# Fitting a nanobody to a helical patch on an XRE family regulator

How does a binder grip a surface where charged lysines, hydroxyl groups and small nonpolar side chains sit side by side? Covering the nonpolar groups is favorable, but any polar group buried along the way needs a partner. This is the problem posed by a mostly helical site on an XRE family transcriptional regulator from Bacillota.

Target: MIDDSSMKFCNLLAQMIKEAGLSNVKFYTALGIKKPYFYDILSGKVNPPPSERQFAMLRLLKPKPEQIELFFDLAAQERNEVPADIAQTLKNKDLCRELRNDIDYEKLLKNGEYKNE

Starting nanobody: QVKLQESGGGLVQPGGSLRLSCASSVPVSKIEYMGWYRQAPGKQRELVAGIDKEGDIDYADSVKGRFTISRDDAKNTVFLQMNSLTTEDTAVYYCNALYFSDFKFEEYWGQGTQVTVSS

Co-folded model of the target and the binder:
């Protein structure tokens, strides 16, 4: 079981590639990205990749379900974004509408005003 | 369709050498990645070595310094030179390829060749 209290995206990615039985060369070749960019990701020199590439990585890695959630959470934390699996799910307009019913827009806009002062 | 045919397996004494070959039905110059995996009885299939079209090579830690992978475009073949063999190298060795066609990658496997290291 992965200890996610200290895990970074690049460390999880390296572990997942090994567990999938892939070499680094095979992985980035199949993913269709250049070697320098791959190693920038793997070393933590750059942020985790954008959402489309995150999904492509998971299709190659085929990890256990518990690792999928951690993968998306770590990428989102380091990119300061909503997790890609959640963002993709919310393209469903009915789900988006249901969530909006619970949003207090007065409170939301007031909090943003504080940060802009 | 890409067909991969392994050869060169056999029985060898510890400390000996074997050279595996993987012949491709398409030019290896069109294959983006070729590699060798192995599977011992009761174990998971594991990476041994791989080489891409640009010549970048990966080796498993357990074979570094003993095994050498190479590509020969003229022979449409990838080789695995295995030196200093031990009984732990006994396995079926499989050739693997990533072929790019119609703007997507397709993965192919050979049928395998047995390598047995026994005194």
């Amino acid at each position: 079981m992965i200890d996610d209290s200290s895990m970074k995206f690049c460390n999880l990615l390296a572990q997942m590639i090994k567990e999938a039985g892939l070499s680094n060369v095979k992985f980035y070749t199949a993913l269709g990205i250049k070697k320098p960019y791959f190693y920038d990701i793997l070393s933590g020199k750059v942020n985790p990749p954008p959402s489309e590439r995150q999904f492509a990585m998971l299709r190659l890695l085929k990890p256990k379900p518990e690792q999928i959630e951690l993968f998306f959470d770590l990428a989102a934390q380091e990119r300061n974004e909503v997790p890609a699996d959640i963002a993709q799910t919310l393209k469903n307009k009915d789900l988006c509408r249901e969530l909006r019913n619970d949003i207090d827009y007065e409170k939301l806009l007031k909090n943003g005003e504080y940060k802009n002062e | 369709q890409v067909k991969l045919q392994e050869s060169g397996g056999g029985l060898v004494q510890p400390g000996g050498s074997l050279r595996l070959s993987c012949a491709s039905s398409v030019p290896v110059s069109k294959i983006e990645y070729m590699g060798w995996y192995r599977q011992a009885p009761g174990k998971q299939r594991e990476l041994v070595a791989g080489i891409d079209k640009e010549g970048d090579i990966d080796y498993a830690d357990s074979v570094k310094g003993r095994f050498t992978i190479s590509r020969d475009d003229a022979k449409n073949t990838v080789f695995l030179q295995m030196n200093s063999l031990t009984t732990e190298d006994t396995a079926v060795y499989y050739c693997n390829a990533l072929y790019f066609s119609d703007f997507k990658f397709e993965e192919y496997w050979g049928q395998g060749t047995q390598v047995t290291v026994s005194s």

All structures and binding effects here are computed, and none is an experimental finding. Numbering runs sequentially along each chain, not by an antibody scheme. Each round alters the reference, meaning the best design so far, and is judged against it.

## Round 1: Y33A

Y33, in the binder's CDR1, hydrogen-bonds to target S23 and lies against V25 and K26. As far as predicted binding goes, Y33A is detrimental. The variant has no reliable docked arrangement, probably because a methyl group cannot cover the surface that the ring did.

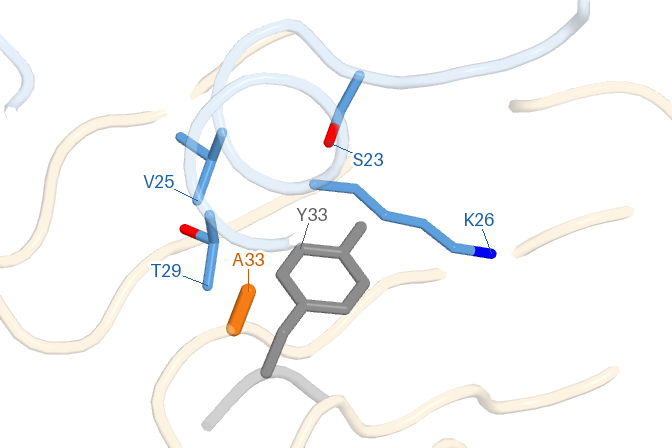
Y33A near target S23, V25, K26 and T29, with the old side chain gray, the new one orange and target residues blue. The close-ups each come from a single predicted structure, whose polar contacts are dashed; only those that persist from model to model count as bonds in the text.

## Round 2: D52E

D52, in CDR2, rests against target V25. The sequence containing D52E is predicted to bind more loosely, and its placement is uncertain. Since the charge is unchanged, the extra length is the likely problem.

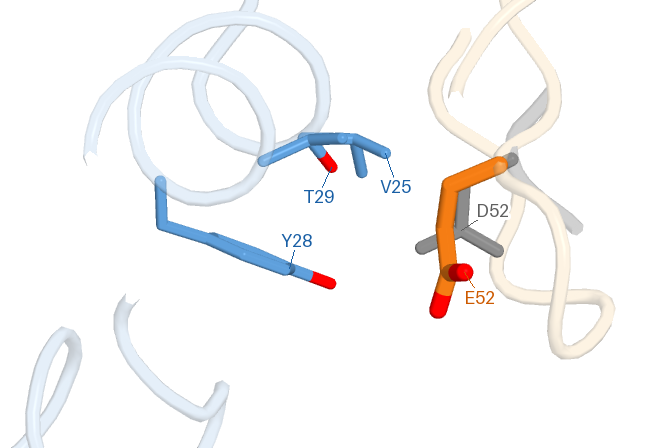
D52E with target V25, Y28 and T29.

## Round 3: D52G/D56K

D52 touches target V25, while its CDR2 neighbor D56 contacts V25 and K35, hydrogen-bonds to Y28 and forms a salt bridge with K35. The variant's computed affinity appears lower than the reference's. No dependable complex emerges, and this round cannot divide the blame between removing one side chain and reversing another's charge.

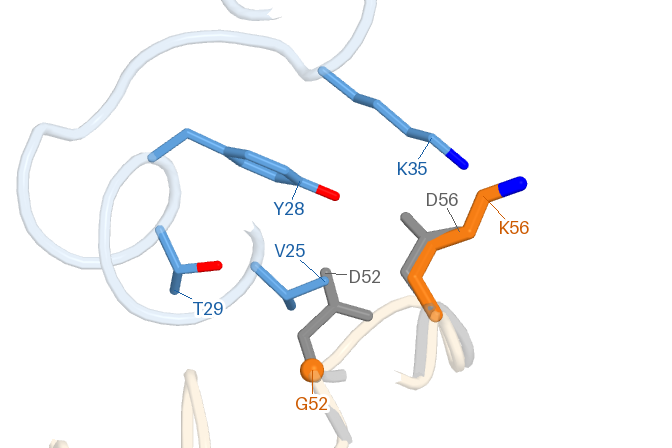
D52G/D56K laid onto the earlier design's pose, with target V25, Y28, T29 and K35.

## Round 4: E107D

E107, in CDR3, forms a salt bridge with target K26. The E107D variant is predicted to bind about as well as the reference, which stays in place. The shorter acid still reaches K26, which may explain the tolerance here.

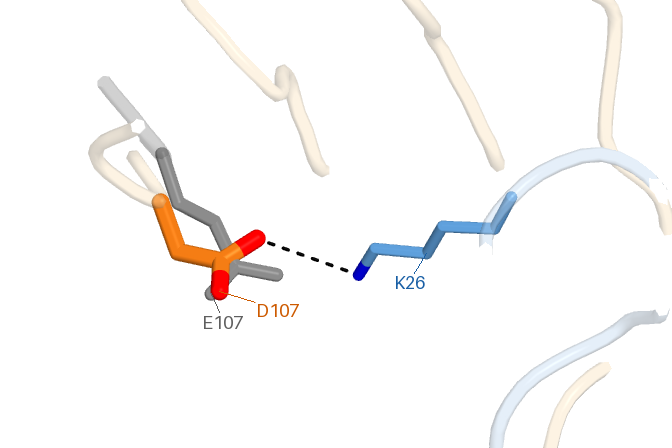
E107D with target K26.

## Round 5: D56K

D56, which contacts target V25, Y28 and K35, now changes alone. For modelled binding, D56K is detrimental, leaving no trustworthy pose. Lysine probably repels K35, and it cannot accept a hydrogen bond from Y28.

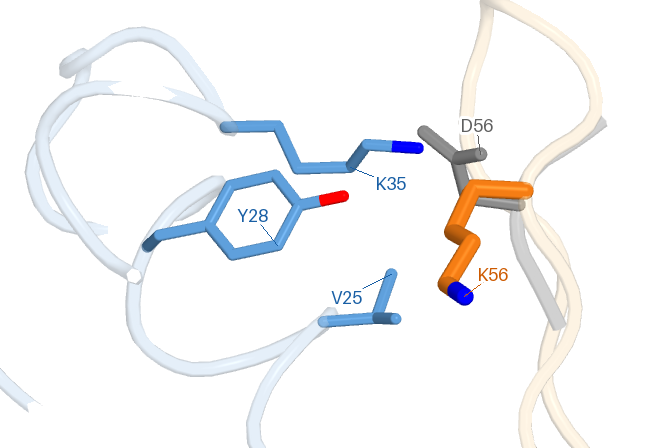
D56K with target V25, Y28 and K35.

## Round 6: F105M

F105, in CDR3, sits against target A30. The sequence containing F105M is predicted to bind more tightly and becomes the reference. M105 only grazes T29 and A30, but binder L98 gains contact with T29. A flexible side chain may let the loop settle better against the helix.

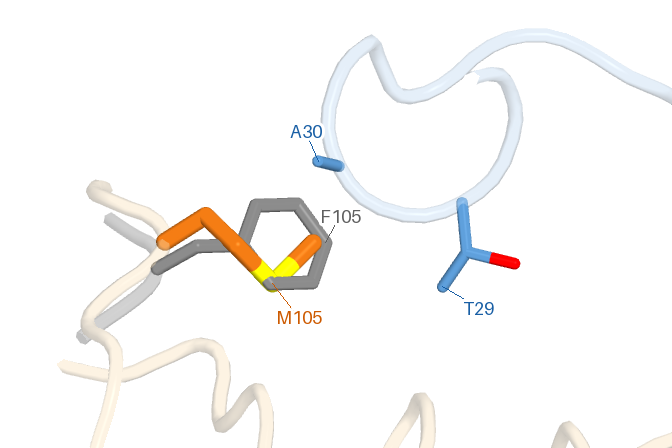
F105M with target T29 and A30.

## Round 7: D56A/M105N

D56 engages target V25, Y28 and K35, and M105 brushes T29 and A30. The variant's predicted affinity seems lower than the reference's. A56 keeps only the V25 contact, N105 just reaches A30, and binder L98 loses T29. Either the missing polar bonds at 56 or the more polar residue at 105 could be responsible.

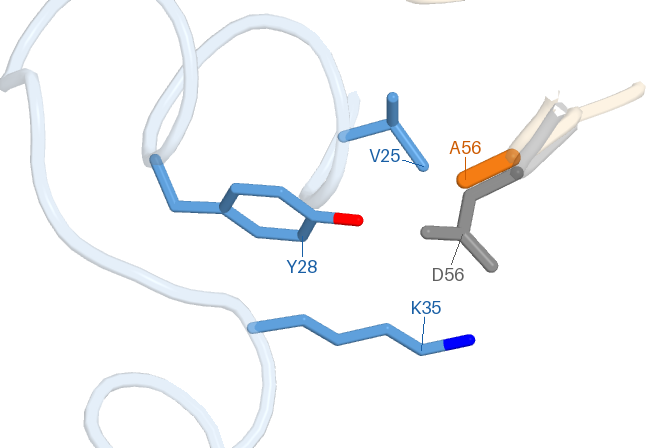
D56A with target V25, Y28 and K35.

## Round 8: E107D

E107, paired with target K26, is shortened again, now alongside M105. The E107D variant is a weaker predicted binder than the reference. The salt bridge survives and binder Y33 regains a hydrogen bond to S23, but L98 loses T29. Perhaps the shorter acid shifts CDR3, undoing a contact that was absent in round 4.

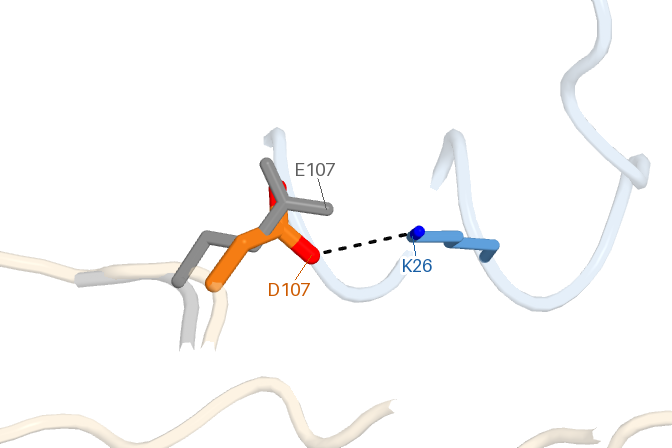
E107D with target K26.

## Round 9: Y33W

In the current reference, Y33 lies against target V25, K26 and T29. In terms of computed binding, Y33W is beneficial, and it is carried forward with M105. W33 touches the same residues, so the gain may come from covering them more fully, which would also fit the loss with alanine.

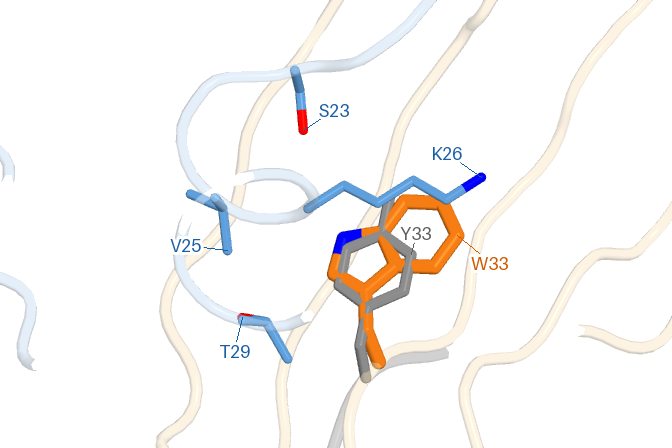
Y33W with target S23, V25, K26 and T29.

## Round 10: D52L

D52 still sits against target V25. The sequence containing D52L is expected to bind far more loosely. L52 touches V25 and T29, and binder Y37 gains packing on K26. However, binder W33 and D56 both lose V25, and D56 loses its hydrogen bond to Y28. The bulkier leucine seems to displace its neighbors.

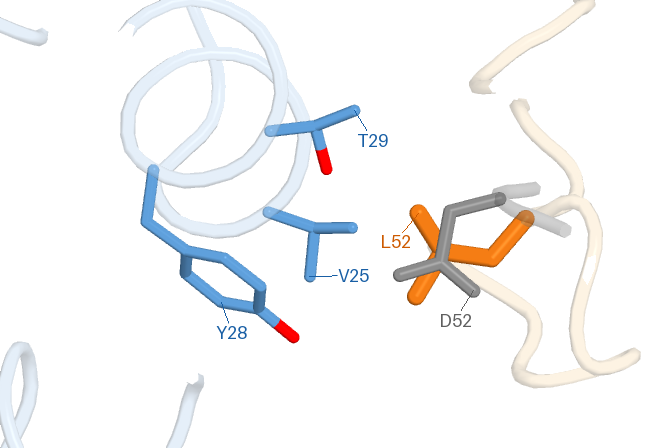
D52L with target V25, Y28 and T29.

## Round 11: D52Y/I57W

D52 contacts target V25, which I57, also in CDR2, only skims. The variant's modelled affinity appears far lower than the reference's, and no convincing complex forms. Two large rings may overcrowd the area around V25, though their effects cannot be separated.

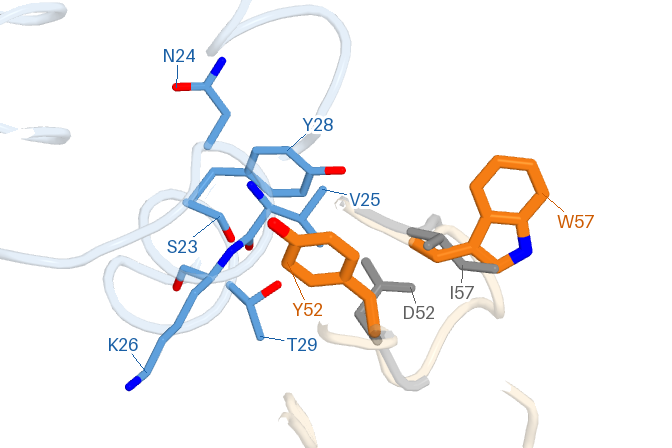
D52Y/I57W laid onto the earlier design's pose, with target S23, N24, V25, K26, Y28 and T29.

## Round 12: L98Y/E107W

In CDR3, L98 lies against target K26 and A30, and E107 pairs with K26. The L98Y/E107W variant is a much weaker predicted binder than the reference, with no reliable placement. Losing the acid beside K26 is a plausible cause, but added bulk at either position could contribute.

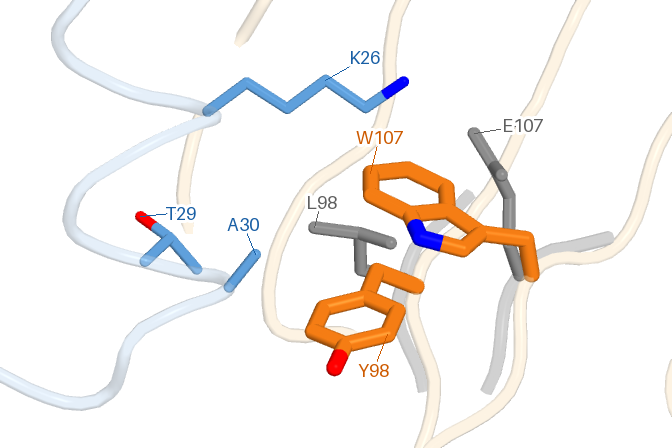
L98Y/E107W laid onto the earlier design's pose, with target K26, T29 and A30.

## Round 13: N96H

N96, in CDR3, hydrogen-bonds to target K26. For predicted binding, N96H is severely detrimental, and the docking becomes uncertain. Histidine can also accept a hydrogen bond, but its ring probably fits poorly where binder Y37 and E107 also converge on the lysine.

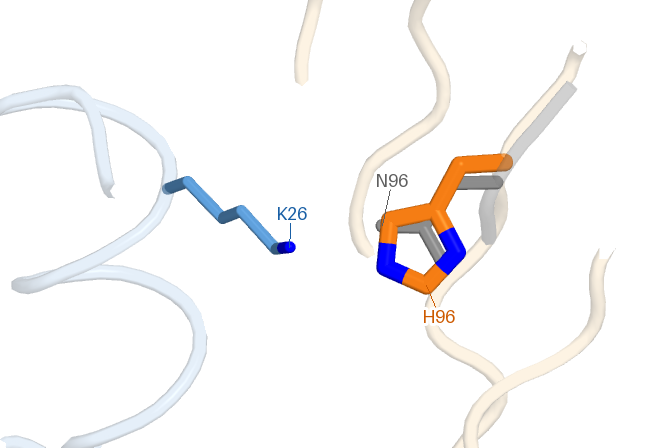
N96H with target K26.

## Round 14: E32L

E32, in CDR1, makes only glancing contact with target T29. The sequence containing E32L is computed to bind with essentially unchanged tightness and is not kept. L32 is just as peripheral, which may explain the indifference. Binder D52 gains packing and a hydrogen bond with T29, to no evident benefit.

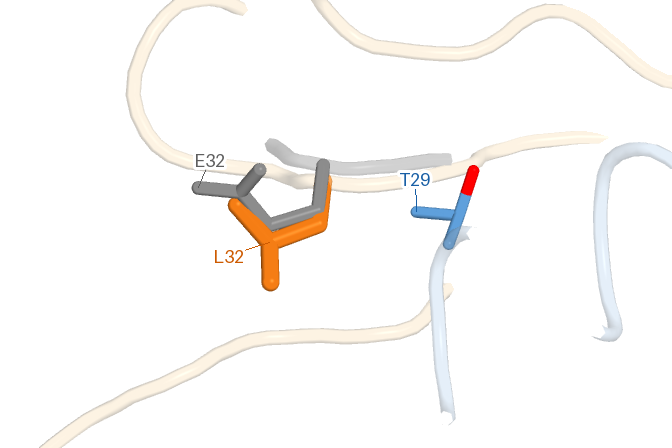
E32L with target T29.

## Round 15: D52N/I57A

D52 rests on target V25, and I57 grazes it. The variant's predicted affinity seems higher than the reference's, and both changes are kept. N52 touches V25 and T29 and hydrogen-bonds to T29, while A57 remains marginal. Elsewhere in the binder, L47 gains target L22, D58 loses its packing on S23, and D56 loses K35, salt bridge included.

A neutral amide of aspartate's size may suit this partly nonpolar spot. Yet neither change is tested alone, and a similar T29 bond brings no gain in round 14, so the cause remains open.

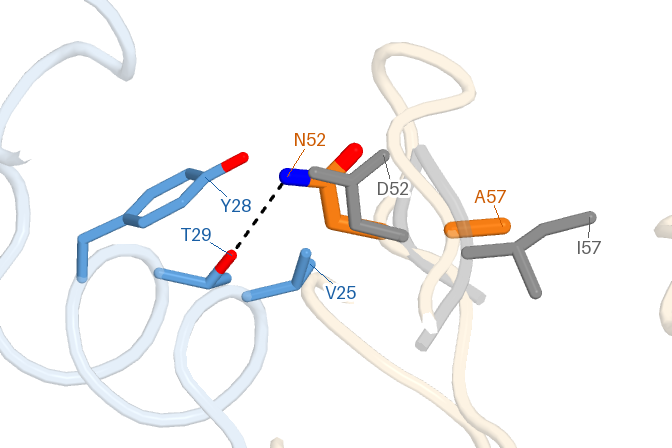
D52N/I57A with target V25, Y28 and T29.

## Round 16: L98F

L98 contacts target K26 and A30. The L98F variant is about level with the reference in modelled binding and is not adopted. F98 adds T29 and binder E54 forms a salt bridge with target K34, but W33 loses T29. The gains and the loss may cancel.

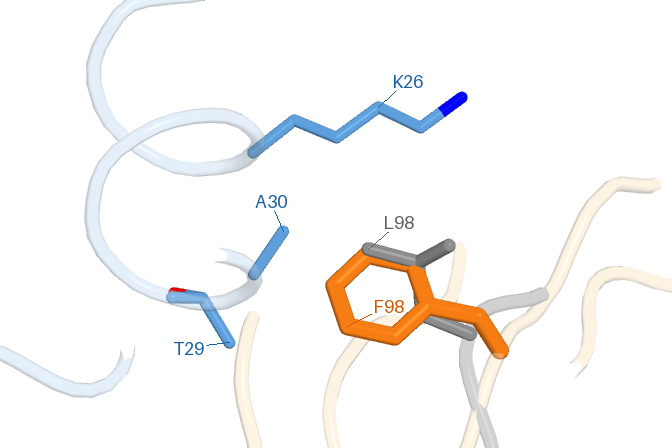
L98F with target K26, T29 and A30.

## The resulting design

The best design, from round 15, carries Y33W/D52N/I57A/F105M. It is predicted to bind far better than the starting nanobody, with moderate confidence in the modelled interface.

Final sequence: QVKLQESGGGLVQPGGSLRLSCASSVPVSKIEWMGWYRQAPGKQRELVAGINKEGDADYADSVKGRFTISRDDAKNTVFLQMNSLTTEDTAVYYCNALYFSDFKMEEYWGQGTQVTVSS

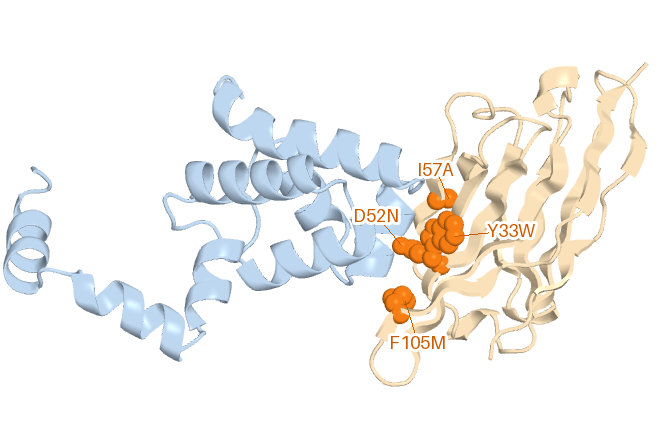
The final complex, with the target pale blue, the binder pale orange and side chains that differ from the start as orange spheres.

## What the target wants

The predictions favor a large aromatic at binder position 33, preferably tryptophan, covering target V25, K26 and T29. They also favor polar partners around target K26: asparagine at 96, glutamate at 107 and the untested framework Y37.

Beside target V25, position 52 does best small and polar, with asparagine favored in combination with A57. Aspartate is preferred at 56, where the Y28 hydrogen bond persists and the K35 salt bridge appears dispensable. Binder D58 and L47, also untested, hold the target's L22 to V25 stretch. Near target A30, leucine or phenylalanine serves at 98, and methionine is preferred to phenylalanine at 105.

The models argue against alanine at 33, longer or bulkier residues at 52, lysine at 56, histidine at 96 and paired aromatics at 98 and 107. Even shortening E107, harmless at first, is unfavorable once M105 is present.